Single edits to a minibinder against MraZ

The target was the bacterial transcriptional regulator MraZ.

Target sequence: MHAFVSTIEMKTDAKGRVSIPKPFRDVLKADGFEGLYCIPSPDGQSVDAGGKRLFSMFEAKLAALDPTSFDYDLLATAFFGESEILSLDKEGRIALPPRLKALVGIDGQVVFVGKGHKFQIWSPERYQAYRDQAVSAARRVLWGDQATTSAAPVGSAS

Starting binder sequence: SEREREQRRLLRRALRLIRRFDRYYRRGDEEALARLKDEQVLAAREIADFLEKYPDDLSPQTLKLRRYIFFFVFYVVFGPEPAIRGMRRAARE

Co-folded model of the target and the binder:
Amino acid sequence: MHAFVSTIEMKTDAKGRVSIPKPFRDVLKADGFEGLYCIPSPDGQSVDAGGKRLFSMFEAKLAALDPTSFDYDLLATAFFGESEILSLDKEGRIALPPRLKALVGIDGQVVFVGKGHKFQIWSPERYQAYRDQAVSAARRVLWGDQATTSAAPVGSAS
Amino acid sequence: SEREREQRRLLRRALRLIRRFDRYYRRGDEEALARLKDEQVLAAREIADFLEKYPDDLSPQTLKLRRYIFFFVFYVVFGPEPAIRGMRRAARE
């Protein structure tokens, strides 16, 4: 069994590299992918990252499309044009491309968030905002069919 | 410049589609949402072409285009809640 779990904060070094936490490196090694597959998360707030399971999931979605269709061409262009395969150095560090750092607002520190078959890379500021919203939404689900009548409804957790 | 003019045109078009999406989604207008998908695909293709022409552009406007193309592609192909949330958030910009 190998799953990315836990939330771990790390600092970038002077060259903008960051160590992947050892528990995540162990899971990545067991997942059997050379390097680290990275793609912007669909909600635009973070980077999805992982190994073979994450990469194969996108391959499977492409395989489900008609390869002669415009949808296939568009999806393939977006996925392969916007994703990265990063190398880990001998110390287990990656260099996040400037494009990905700028996209998700990473400067100086990152938060690694396990999500089972993948993990996510966040700026600390965006992750805290996400967590605050997620905690509020979870409270409404647990306690709050009655609370759904409030004057300021939340449309979705982000 | 040509880059800046093309960038502004694509942003206006993408934001118009995102705001229409938010409006139709709030109404539960599934037929309008279905018709909007063709326009989102065309916009995504134009955005993809622009991003390939200017791969090193890190301006805030081009970063928005990188987010918007993901919203359209993920929504059209997969229909997932994260892409819906992304578009609804962007409609408030």

All structures and effects on binding described here were predicted by computation, and none was measured in a laboratory.

Round 1. The edit was I to F at position 69, in binder helix 3, where the isoleucine had no consistent contact with the target. It was flagged as probably much tighter than the starting design in the prediction, and the variant became the parent for further edits. F69 lay against target L74 and A78, and neighboring binder F70 also reached A78. The larger ring probably bridged a gap to a hydrophobic surface that isoleucine had left uncovered.

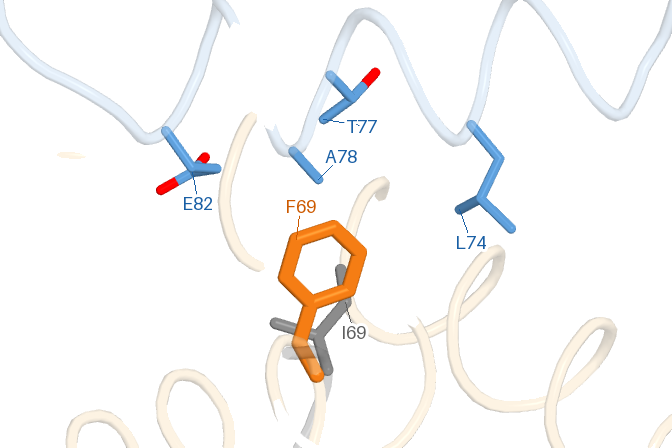
I to F at position 69 beside target L74, T77, A78 and E82, with the old side chain in gray, the new one in orange and target residues in blue. Throughout, dashed lines are the polar contacts of just the one model drawn; only those that persist from model to model count as bonds in the text.

Round 2. The edit was F to W at position 70, in helix 3, where the phenylalanine sat among target I39, P40, A78 and E82. For binding to the target, it was predicted to be detrimental, and the parent was retained. Tryptophan touched the same residues, but the binder shifted. Binder K37 gained a salt bridge to target D71, while binder R67 lost its hydrogen bond to the backbone of target G44. The indole may have been too bulky to fit without displacing the helix.

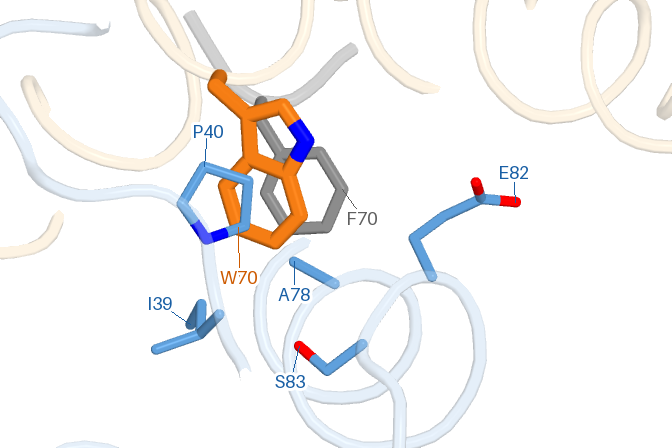
F to W at position 70, with target I39, P40, A78 and E82.

Round 3. The edit was F to L at position 78, a helix 3 residue that rested on target F58, K61 and F79. Its modelled effect on the target interaction was a probable impairment, so the parent stayed. Leucine kept target K61 and F79 but exchanged F58 for L75, and the binder moved, separating its F71 from target D43. A flat ring seemed to suit this site better than a branched aliphatic chain.

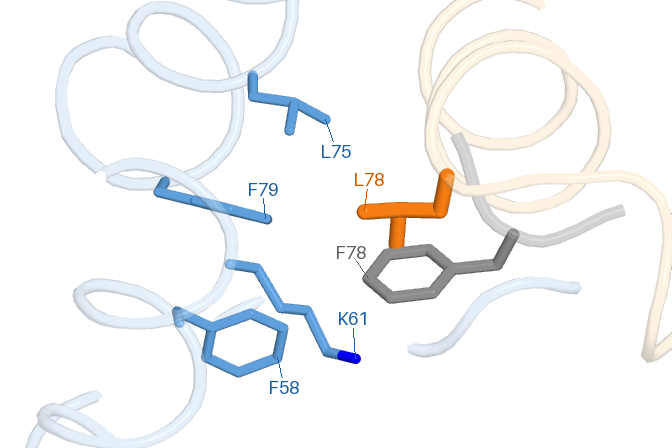
F to L at position 78, with target F58, K61, L75 and F79.

Round 4. The edit was V to R at position 41, in helix 2, where valine touched target F70. What this variant did to predicted binding, relative to the parent, was improve it, and it was carried forward. Arginine kept that contact, extended to target L74 and formed a salt bridge with target D71. Binder R45 also gained a hydrogen bond to target T77. The long side chain probably served twice, covering hydrophobic surface with its stem and pairing with the carboxylate at its tip.

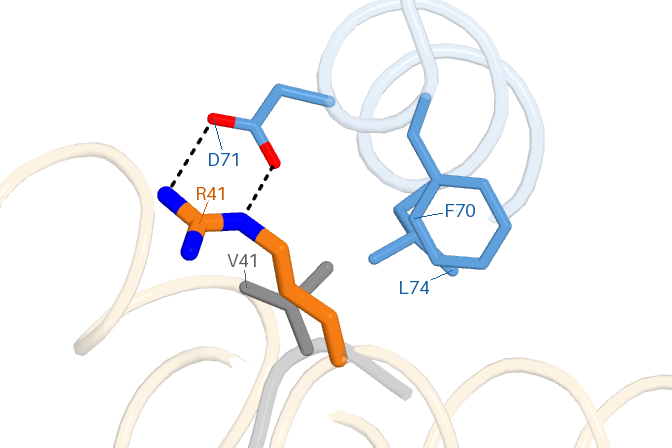
V to R at position 41, with target F70, D71 and L74.

Round 5. The edit was V to I at position 77, in helix 3, where valine met target D71 and L75. The prediction flagged it as probably indistinguishable from the parent, and it was not kept. Isoleucine held both contacts and added target K61, including a hydrogen bond through its own backbone. Next door, binder F78 traded target F79 for F58, so the extra carbon may have rearranged the local packing without improving it.

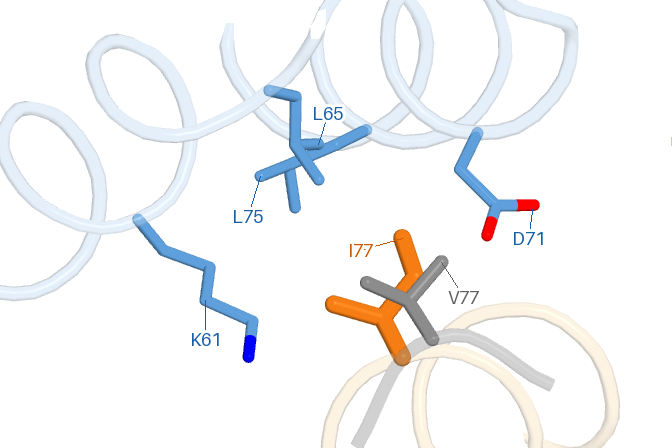
V to I at position 77, with target K61, L65, D71 and L75.

Round 6. The edit was G to R at position 86, in helix 4, where glycine only grazed target D43. For binding, it was computed to be strongly detrimental, and the parent stood. Arginine formed a salt bridge with D43, but the binder changed position and its F71 came away from target P42 and D43. Glycine probably allowed a close approach to this target loop, and the new charge pair did not make up for the added bulk.

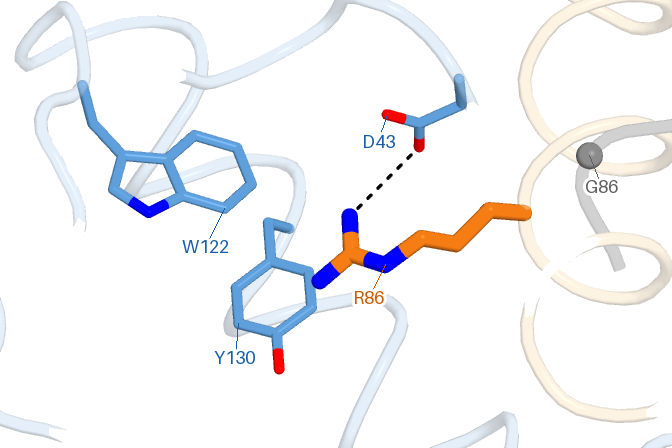
G to R at position 86, with the old binder superimposed on the new pose and target D43, W122 and Y130 drawn.

Round 7. The edit was R to Q at position 26, in helix 1, where arginine made no persistent target contact. The predicted result on the target was a probable large impairment, and the edit was dropped. Glutamine made no persistent contact either. Packing changed elsewhere, with binder V77 moving from target D71 to K61 and binder F78 from target L75 to F58. These contacts did not explain so large an effect.

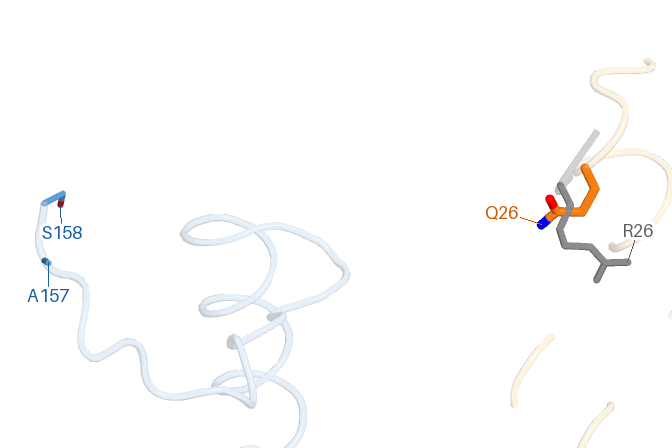
R to Q at position 26, with target A157 and S158.

Round 8. The edit was R to F at position 67, in helix 3. The arginine lay against target L103 and hydrogen-bonded to its backbone, close to the like charge of target R126. What the variant did to expected binding was reduce it, leaving the parent in place. Phenylalanine spread over target P40, G44, Q45, S46 and L103, but the hydrogen bond disappeared, and binder F71 lost target P42 and D43. Those interactions apparently mattered more than broader contact or relief from charge repulsion.

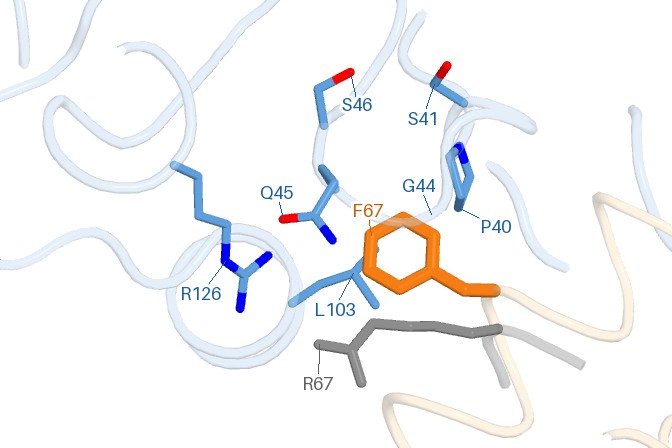
R to F at position 67, with target P40, G44, Q45, S46, L103 and R126.

Round 9. The edit was R to Y at position 45, in helix 2. The arginine touched target F70, formed a salt bridge with target D73 and hydrogen-bonded to target T77. For binding to MraZ, the edit was modelled as detrimental and was set aside. Tyrosine rested on target F70 and L74 but made neither polar interaction. The added hydrophobic contact probably could not replace them.

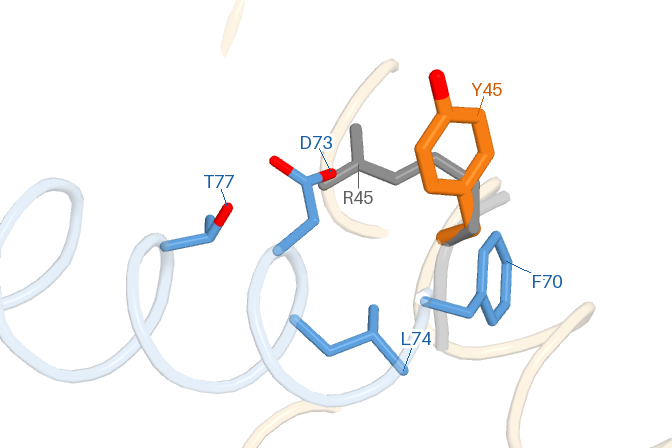
R to Y at position 45, with target F70, D73, L74 and T77.

Round 10. The edit was R to Y at position 92, in helix 4 near the binder's C terminus, where arginine had no lasting target contact. Its computed effect on target binding was a probable impairment, and the parent was unchanged. Tyrosine found no stable partner either, yet the binder settled differently, and its L63, R66 and F71 lost their packing against target L103, R99 and P42, respectively. The contacts left the cause of that movement unclear.

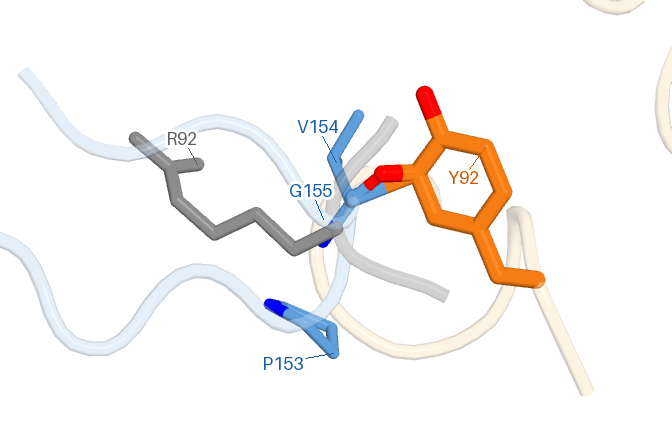
R to Y at position 92, with the old binder superimposed on the new pose and target P153, V154 and G155 drawn.

Round 11. The edit was R to N at position 41, where the helix 2 arginine covered target F70 and L74 and paired with target D71. What this did to predicted binding, relative to the parent, was reduce it sharply, so R41 stayed. Asparagine touched only target L74, and binder V77 also lost target D71. Short and uncharged like the original valine, it probably lacked both the reach and the positive charge that suited this site.

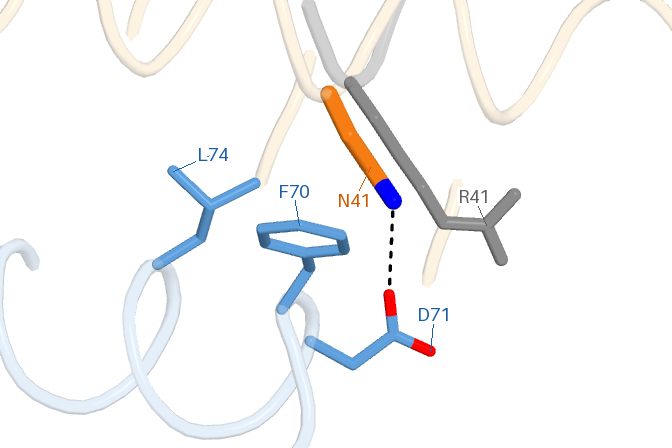
R to N at position 41, with target F70, D71 and L74.

Round 12. The edit was P to D at position 80, in the loop between helices 3 and 4, where proline had no regular target contact. It was flagged in the prediction as probably tighter than the parent and was carried forward. Aspartate touched target P42 without forming a salt bridge to the target, while binder R45, V77 and F78 lost target T77, L75 and F79, respectively. Removing proline may have let the loop settle closer, though the contacts explained the gain only in part.

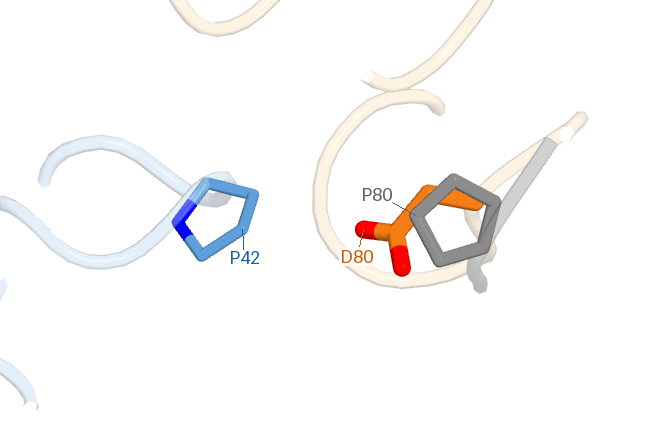
P to D at position 80, with target P42.

Round 13. The edit was F to H at position 78, where the helix 3 phenylalanine now lay against target K61 and L75. For binding to the target, it was predicted to be neutral, and the parent kept F78. Histidine touched the same residues, although binder F74 lost target F58. Taken with the leucine result on an earlier parent, this suggested that a flat ring mattered more here than hydrophobicity alone.

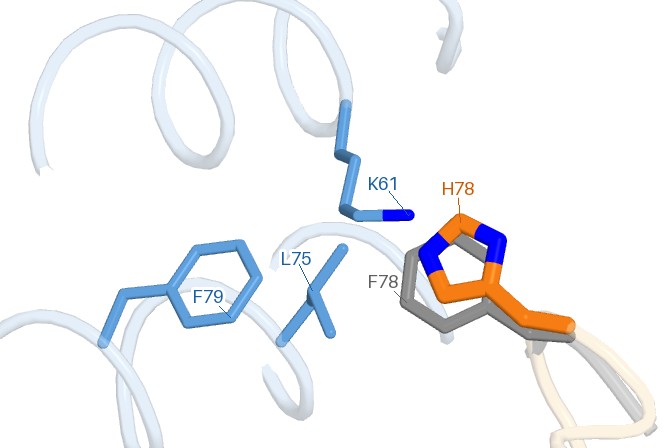
F to H at position 78, with target K61, L75 and F79.

Round 14. The edit was A to M at position 44, in helix 2, where alanine sat against target L74. The modelled outcome on the target was a probable impairment, and the edit was not adopted. Methionine still touched only L74, while binder V73 left target L74 and L75 for A78, and binder R41 lost its packing against target D71. The longer side chain probably crowded a patch that its neighbors already covered.

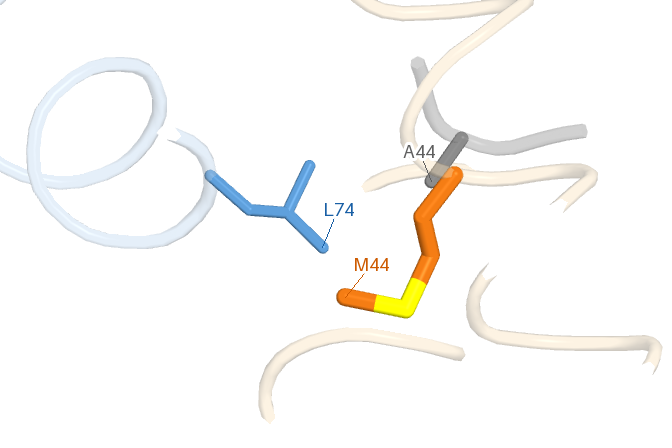
A to M at position 44, with target L74.

Round 15. The edit was P to Y at position 82, in helix 4, where proline touched target P42 and D43. The computation flagged it as probably indistinguishable from the parent, which was retained. Tyrosine met the same residues, and binder F78 regained target F79. The site seemed to have room for a larger ring but little more for it to touch.

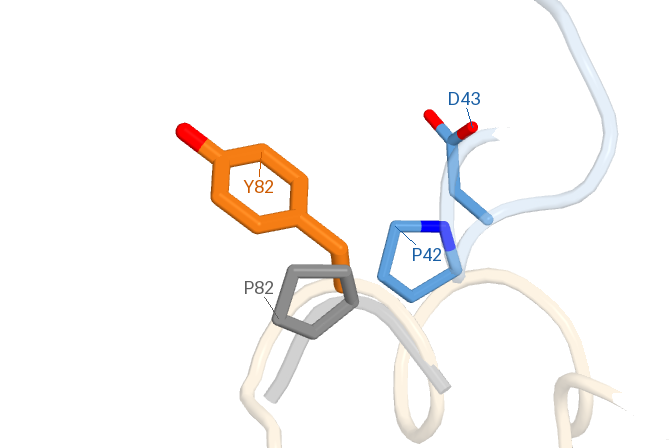
P to Y at position 82, with target P42 and D43.

The best design overall was the round 12 variant, which combined I to F at position 69, V to R at position 41 and P to D at position 80. Its predicted binding was far better than that of the start, and its interface was modelled with confidence.

Final binder sequence: SEREREQRRLLRRALRLIRRFDRYYRRGDEEALARLKDEQRLAAREIADFLEKYPDDLSPQTLKLRRYFFFFVFYVVFGDEPAIRGMRRAARE

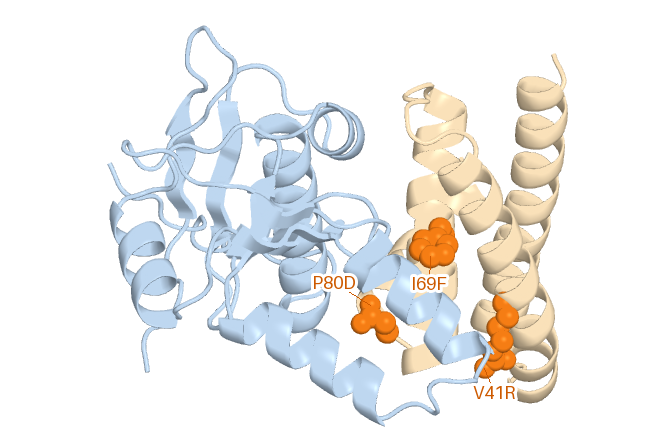
The final complex, with the target in pale blue, the binder in pale orange and the side chains that differ from the start as orange spheres.

Against MraZ, the predictions favored a hydrophobic, largely aromatic face on binder helix 3. Binder F69 and F70 covered the surface around target A78, while binder F71 and F74 met the target loop at P42. Binder V73 lay on target L74 and L75. Phenylalanine was preferred to isoleucine at binder position 69 and to tryptophan at 70, and position 78 did best with a flat ring, either phenylalanine or histidine.

Around that face, the predictions favored arginines at binder positions 41 and 45, paired with target D71 and D73, and at 67, hydrogen-bonded to the target backbone. They also preferred aspartate to proline at binder position 80. They argued against adding bulk at binder A44 or G86, exchanging the polar contacts of R45 or R67 for aromatic packing, and assuming that binder R26 and R92 were free to change because they lacked a steady partner on the target.